Q: A leucine in one of the target's loops sits where the binder's CDR1 and CDR2 meet. What are these two proteins?

A: The target is deoxyuridine 5'-triphosphate nucleotidohydrolase, and the binder is a nanobody. All structures and binding effects here come from prediction, not laboratory measurement.

Q: I have these sequences, numbered sequentially without an antibody numbering scheme.

Target: MKVKIINRSDFELPKYETSQSAGVDLKANIKEPIHLESLERCLVKTGLFIELPFGVEAQVRPRSGLALKKGITVLNSPGTIDADYRGEIGVILVNLSKETFTINSGDRIAQLVLAQHEQAEWQEEDTLTETQRGEGGFGSTGQ

Starting binder: QVQLQESGGGLVQAGGSLRLSCAASGNIDLLYIMGWYRQAPGKEREFVAAINWDGLAAYADSVKGRFTISRDNAKNTVYLQMNSLKPEDTAVYYCASLTIAYWGQGTQVTVSS

Backbone model:
């Protein structure tokens, strides 16, 4: 899908690594290295601003390899970027290891994943359509 | 793939305690960092606590000293012991894998005054 983006970072636009990648890597865009001590957290700016299509949200997710190998994960919940958000994309990192982790500008610190969402338009009914699976639990017509 | 099942929620008086459990299954590499989030009505979901495989834990400032996260790796279960509960702790509590950003269905905790 097409997504408008303003890039105020020192880096190229994020790219999907493969045609099957679910997300793009977000890079830290910071003036000085951040030394994240054990159990500390910090907000890391990306220099990126997006305008999502209607019905689309963006989720900031940890890089699983960084989480597994370095104990670095993202505290931002999924769905932190709604279609009406115009602020800078930020990543809240926490160090769940005993080692200090250094964040340099340009480091890949998180993933951004786009997701479509739907709002229900309720159609109130007294009965629902039968299905193959429904005959066992939903009062088969020949009951 | 990962499955998370929360339990232990309920109604409790202010000053009381509850222990939440999260039974996890699936690929163990995806369960390395586990945690709890909560969402009160009309508020955004917030971080509560996280714990790595080795037992190193981090907490939100609002729960430090009152809540303790722990895990039993033999049972693939994560616990949240909540003491000195306050009405503002009322929320739906979600178990999560913070290795892959996956959440369970949640369990309701209601703290009455």
């Amino acid at each position: 899908m097409k997504v408008k983006i303003i890039n105020r970072s020192d880096f190229e636009l994020p790219k999907y690594e493969t045609s099957q990648s679910a997300g793009v890597d977000l890079k830290a865009n910071i003036k000085e290295p951040i030394h994240l001590e054990s159990l500390e957290r910090c907000l890391v700016k990306t220099g990126l601003f997006i305008e999502l299509p209607f019905g689309v949200e963006a989720q900031v997710r940890p890089r699983s390899g960084l989480a597994l190998k370095k104990g670095i994960t993202v505290l931002n919940s999924p769905g932190t970027i709604d279609a009406d958000y115009r602020g800078e994309i930020g990543v809240i990192l926490v160090n769940l290891s005993k080692e200090t982790f250094t964040i340099n500008s340009g480091d890949r610190i998180a993933q951004l994943v786009l997701a479509q969402h739907e709002q229900a338009e309720w159609q109130e009914e007294d009965t629902l359509t039968e299905t193959q699976r429904g005959e066992g639990g939903f009062g088969s017509t020949g009951q | 793939q990962v499955q998370l099942q929360e339990s232990g929620g309920g109604l409790v008086q202010a000053g009381g305690s509850l222990r939440l459990s999260c039974a996890a299954s699936g690929n163990i590499d995806l369960l390395y960092i586990m945690g709890w989030y909560r969402q009160a009505p009309g508020k955004e979901r917030e971080f509560v606590a996280a714990i790595n495989w080795d037992g190193l834990a981090a907490y939100a400032d609002s729960v430090k000293g009152r809540f303790t996260i722990s895990r039993d790796n033999a049972k693939n279960t994560v616990y949240l012991q909540m003491n000195s509960l306050k009405p503002e702790d009322t929320a739906v509590y979600y178990c999560a894998s913070l290795t892959i950003a996956y959440w369970g269905q949640g369990t309701q905790v209601t703290v009455s005054s």

How do they fit together?

A: That leucine is target L96. The binder's CDR2 lies against it and L39, CDR1 covers the helical A67 and L68, and CDR3 reaches T73, R61 and P62. Framework residues meet the loop from L75 to P78. Each round compares one binder mutation with the baseline, the best design so far.

Q: How is predicted binding affected by A58→P?

A: Negatively. A58, in CDR2, only grazes target L39 and L96, and with proline no reliable pose emerges. Proline restricts the backbone and removes an amide hydrogen, which may distort this segment. Alanine stays.

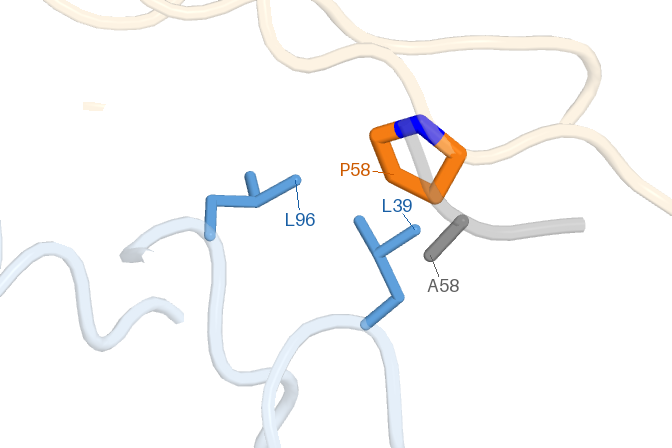
A58→P near target L39 and L96, with the old side chain gray, the new one orange and target residues blue. Dashes in these pictures mark polar contacts in a single prediction; the description keeps to bonds found in a majority of the models.

Q: Judge the A57→I variant: does predicted binding drop?

A: Yes, it drops. This CDR2 alanine also just brushes target L39 and L96, and the isoleucine variant has no dependable placement. The contacts don't reveal why, and A57 stays.

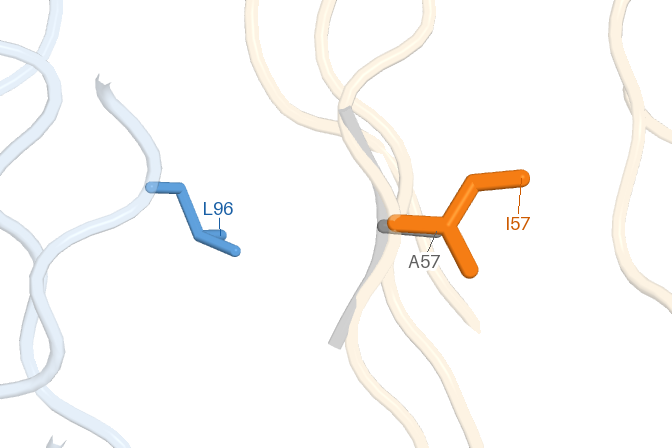
A57→I beside target L96.

Q: Should I prioritize A101→Y when choosing which binders to make?

A: Yes, predicted binding rises. In CDR3, alanine rests on target R61 and P62. Tyrosine keeps both and reaches Q59 and P78, while binder R45 gains a backbone hydrogen bond to target S77. A broad ring probably suits the proline rings and long side chains here. Y101 joins the baseline.

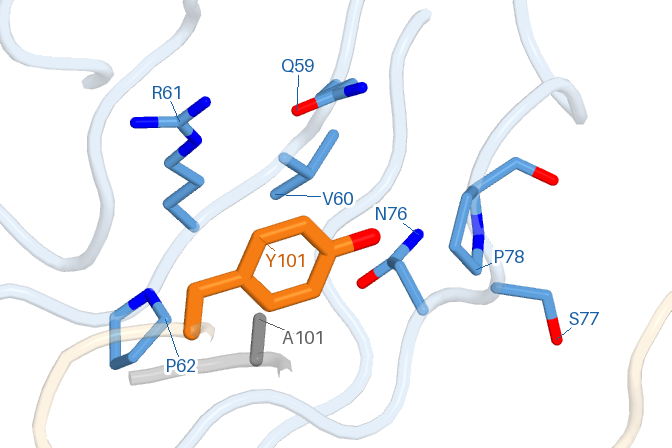
A101→Y among target Q59, R61, P62 and P78.

Q: Say whether I33→V raises predicted binding.

A: It doesn't; it lowers it sharply. I33, in CDR1, nestles against target A67, G71 and T73, whose small size lets a side chain come close. Valine is only one carbon smaller, yet gives no convincing pose, suggesting a very exact fit.

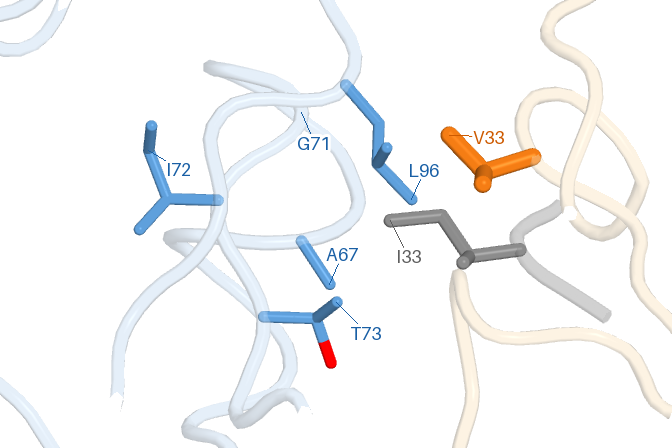
I33→V against target A67, G71 and T73.

Q: We're deciding which designs to keep. Should Y32→F bind worse than the baseline?

A: No, it is predicted to bind about the same. Either ring at this CDR1 position leans on target L68, so the hydroxyl seems to add little. With no gain, Y32 stays.

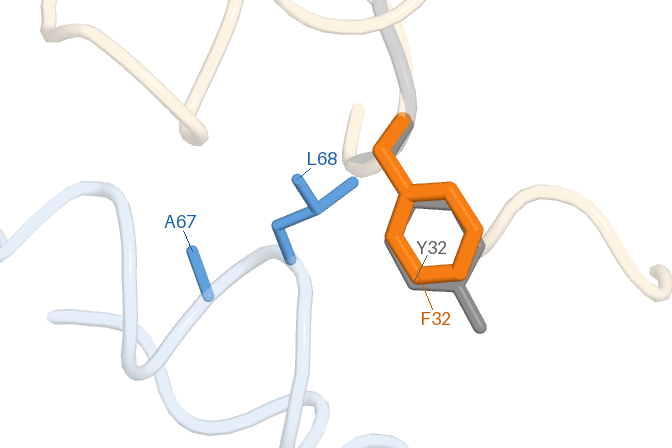
Y32→F beside target A67 and L68.

Q: If L56→Y went into the binder, would the complex be more or less stable?

A: Much less stable, by prediction. L56, in CDR2, lies across target L39, L96 and S97, and the tyrosine variant finds no trustworthy pose. A long, flat ring may fit poorly where a branched leucine sits.

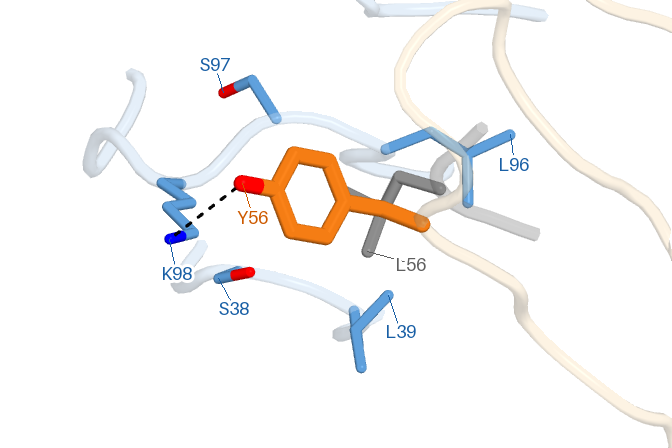
L56→Y near target L39, L96 and S97.

Q: What does I33→D do to predicted binding?

A: It weakens it greatly, leaving no reliable pose. Aspartate brings a charge to the spot where isoleucine covers target A67, G71 and T73. Shielding that charge from water without an opposite charge nearby is probably costly.

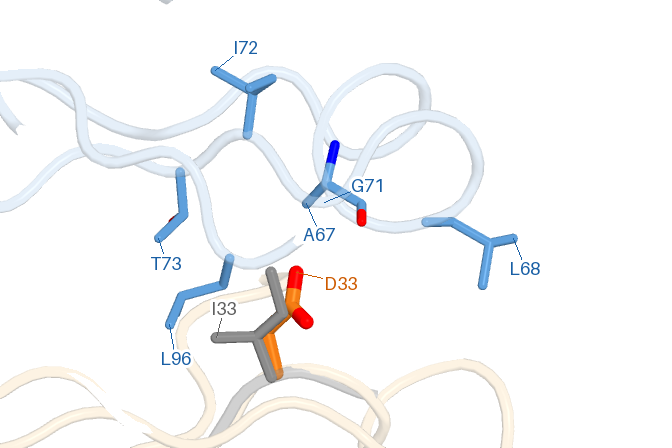
I33→D laid onto the baseline pose, by target A67, G71 and T73.

Q: Judge I33→W: does predicted binding fall?

A: Yes, steeply, and the binder has no settled placement. Tryptophan is hydrophobic but probably too bulky for the space by target A67, G71 and T73. Taken with valine, it suggests that hydrophobicity alone is not enough.

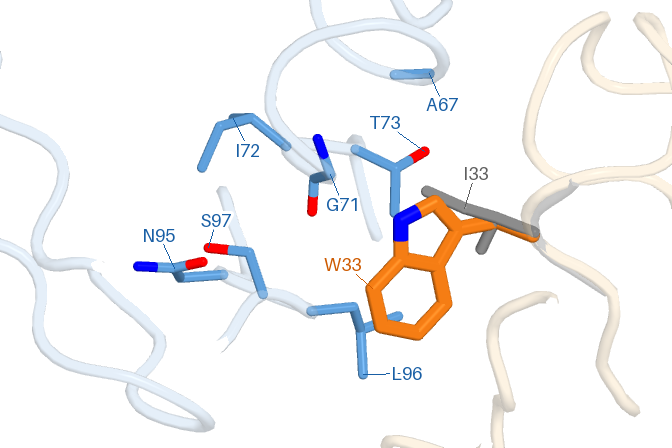
I33→W laid onto the baseline pose, by target A67, G71, T73 and L96.

Q: Does A58→V deserve priority?

A: It does; predicted binding rises. Alanine barely reaches target L39, V94 and L96, whereas valine sits firmly against them. Its extra methyl groups plausibly fill a gap over this hydrophobic patch, without proline's backbone constraints. V58 joins Y101 in the baseline.

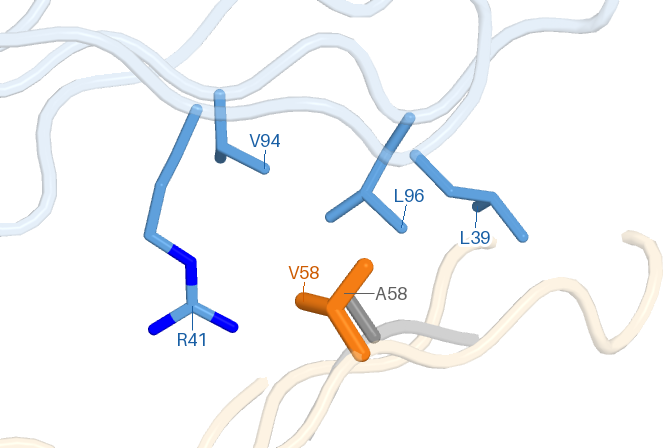
A58→V against target L39, V94 and L96.

Q: Say whether I33→T improves predicted binding.

A: It doesn't; binding falls a long way, with no credible pose. Threonine branches like isoleucine but is shorter and polar, so it likely covers target A67, G71 and T73 poorly. I33 stays.

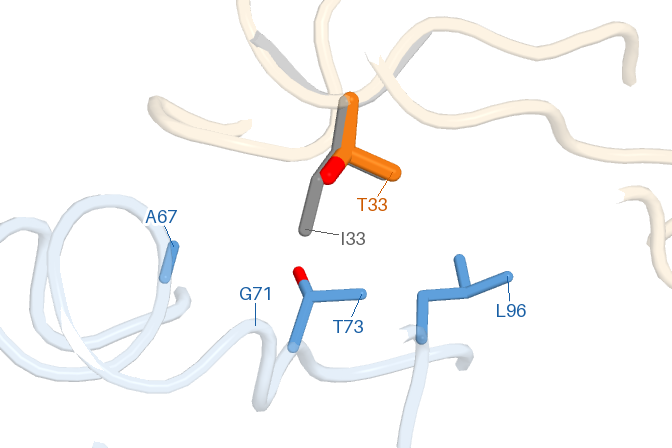
I33→T laid onto the baseline pose, by target A67, G71 and T73.

Q: Should we expect L56→F to bind worse than the baseline?

A: Yes, far worse in the prediction. In this baseline, leucine touches target L39, L96, S97 and K98. Phenylalanine keeps only S97 and K98, so giving up the target's leucines is a likely cause.

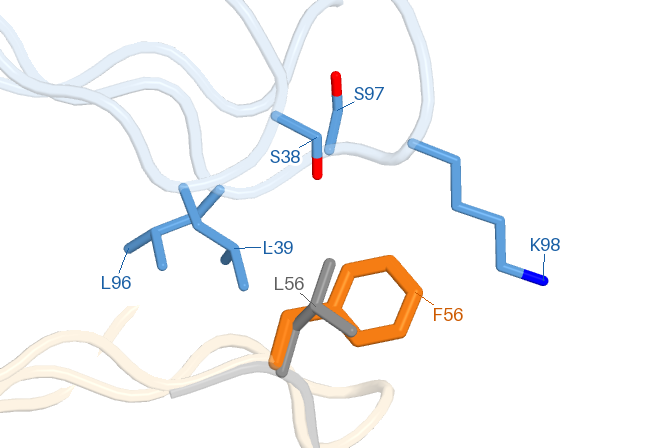
L56→F near target L39, L96, S97 and K98.

Q: With V58 now present, would L56→Y make the complex more or less stable?

A: Much less stable, as modelled. This time tyrosine has a pose, touching target L39, S97 and K98 and hydrogen bonding to K98. It loses L96, though, and the new bond apparently cannot compensate.

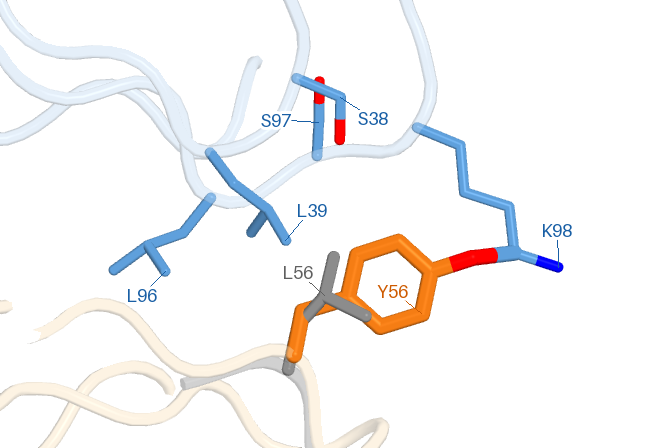
L56→Y on the V58 baseline, near target L39, L96, S97 and K98.

Q: How does L56→Q affect predicted binding?

A: Negatively, though less severely than the rings. Polar glutamine keeps only target K98, and binder D29 also loses touch with target L68. Every replacement here that yields a pose gives up L96, which suggests that contact matters. L56 stays.

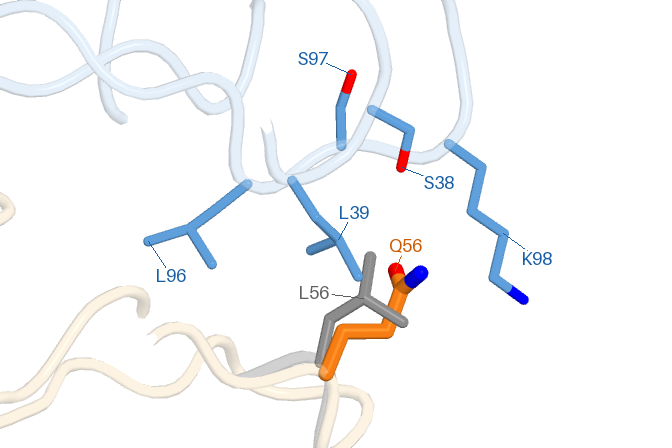
L56→Q near target L96, S97 and K98.

Q: Judge I28→K: does predicted binding drop?

A: No, it climbs. Neither residue at this CDR1 position touches the target consistently, so the contacts don't explain the gain. Lysine might suit an exposed spot or alter the loop's shape, but that is conjecture. K28 joins the baseline.

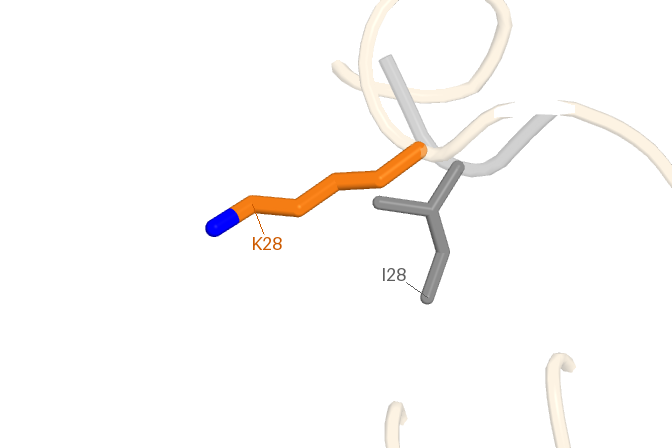
I28→K, with no target residue close enough to draw.

Q: Should I put D29→N high on my list?

A: No, predicted binding falls. Both side chains at this CDR1 position rest on target L68. The main chemical change is the lost negative charge, but the contacts don't show why that would matter. D29 stays.

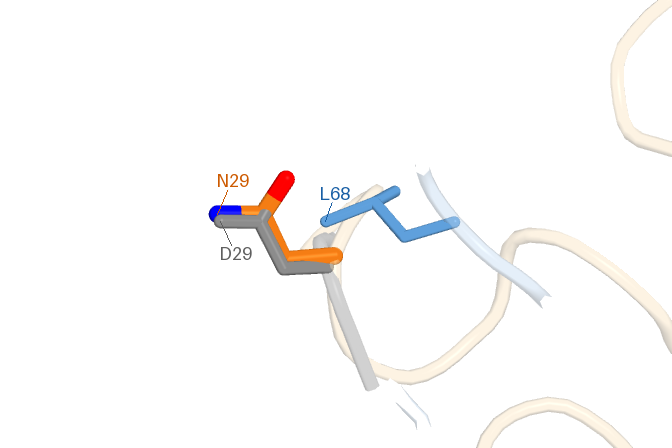
D29→N beside target L68.

Q: Say whether Y101→N raises predicted binding.

A: It doesn't; it lowers it greatly. Asparagine keeps target R61 and P62 but lets go of Q59 and P78, leaving the same partners alanine has. Binder L56 also loses target K98. This supports the idea that the ring's reach matters, and Y101 stays.

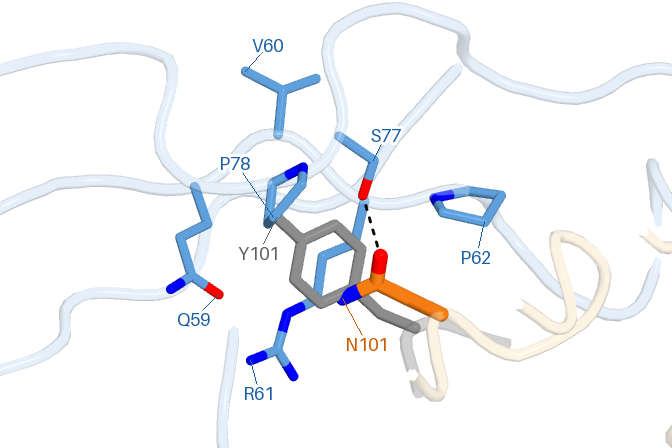
Y101→N among target Q59, R61, P62 and P78.

Q: Would L98→S be expected to bind worse than the baseline?

A: Yes, far worse by prediction. Binder L98, in CDR3, presses on target T73 and makes a backbone hydrogen bond to it. Serine gives no reliable pose. It could in principle make the same backbone bond, so the leucine side chain probably holds this segment in place.

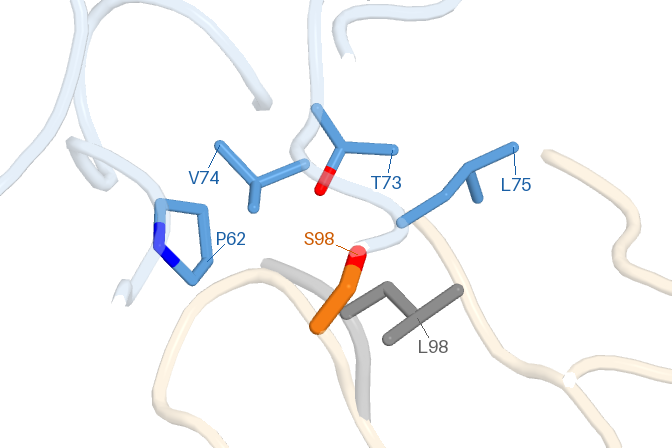
L98→S laid onto the baseline pose, by target P62, T73, V74 and L75.

Q: Which design comes out best overall?

A: The one carrying I28→K, A58→V and A101→Y. It is predicted to bind far better than the start, with moderate confidence in the modelled interface.

Final binder: QVQLQESGGGLVQAGGSLRLSCAASGNKDLLYIMGWYRQAPGKEREFVAAINWDGLAVYADSVKGRFTISRDNAKNTVYLQMNSLKPEDTAVYYCASLTIYYWGQGTQVTVSS

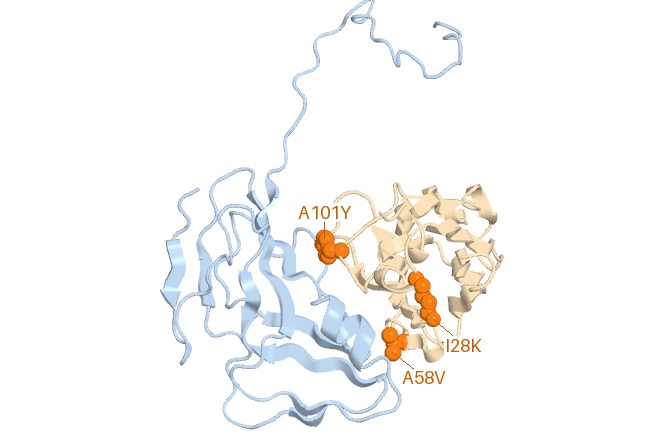
The final complex, with the target pale blue, the binder pale orange and the side chains that differ from the start as orange spheres.

Q: What does this target want from a binder?

A: The predictions favor closely fitted hydrophobic side chains. In the binder, that means I33 against target A67, G71 and T73, L56 against L96, V58 on L39, V94 and L96, and L98 on T73. They also favor a large ring at 101, where tyrosine spans target Q59, R61, P62 and P78. Either tyrosine or phenylalanine serves at 32, while K28 and D29 are preferred for unclear reasons.

Around these lie hydrogen bonds involving backbone atoms, from binder Y37, R45, N52 and Y59 to target L75, S77, L96 and R41 respectively, though no round mutates those positions.

The predictions argue against smaller, bulkier or polar replacements at 33, rings or glutamine at 56, isoleucine at 57, proline at 58, and small polar residues at 98 or 101. They favor added bulk where it reaches unused target surface while keeping existing contacts.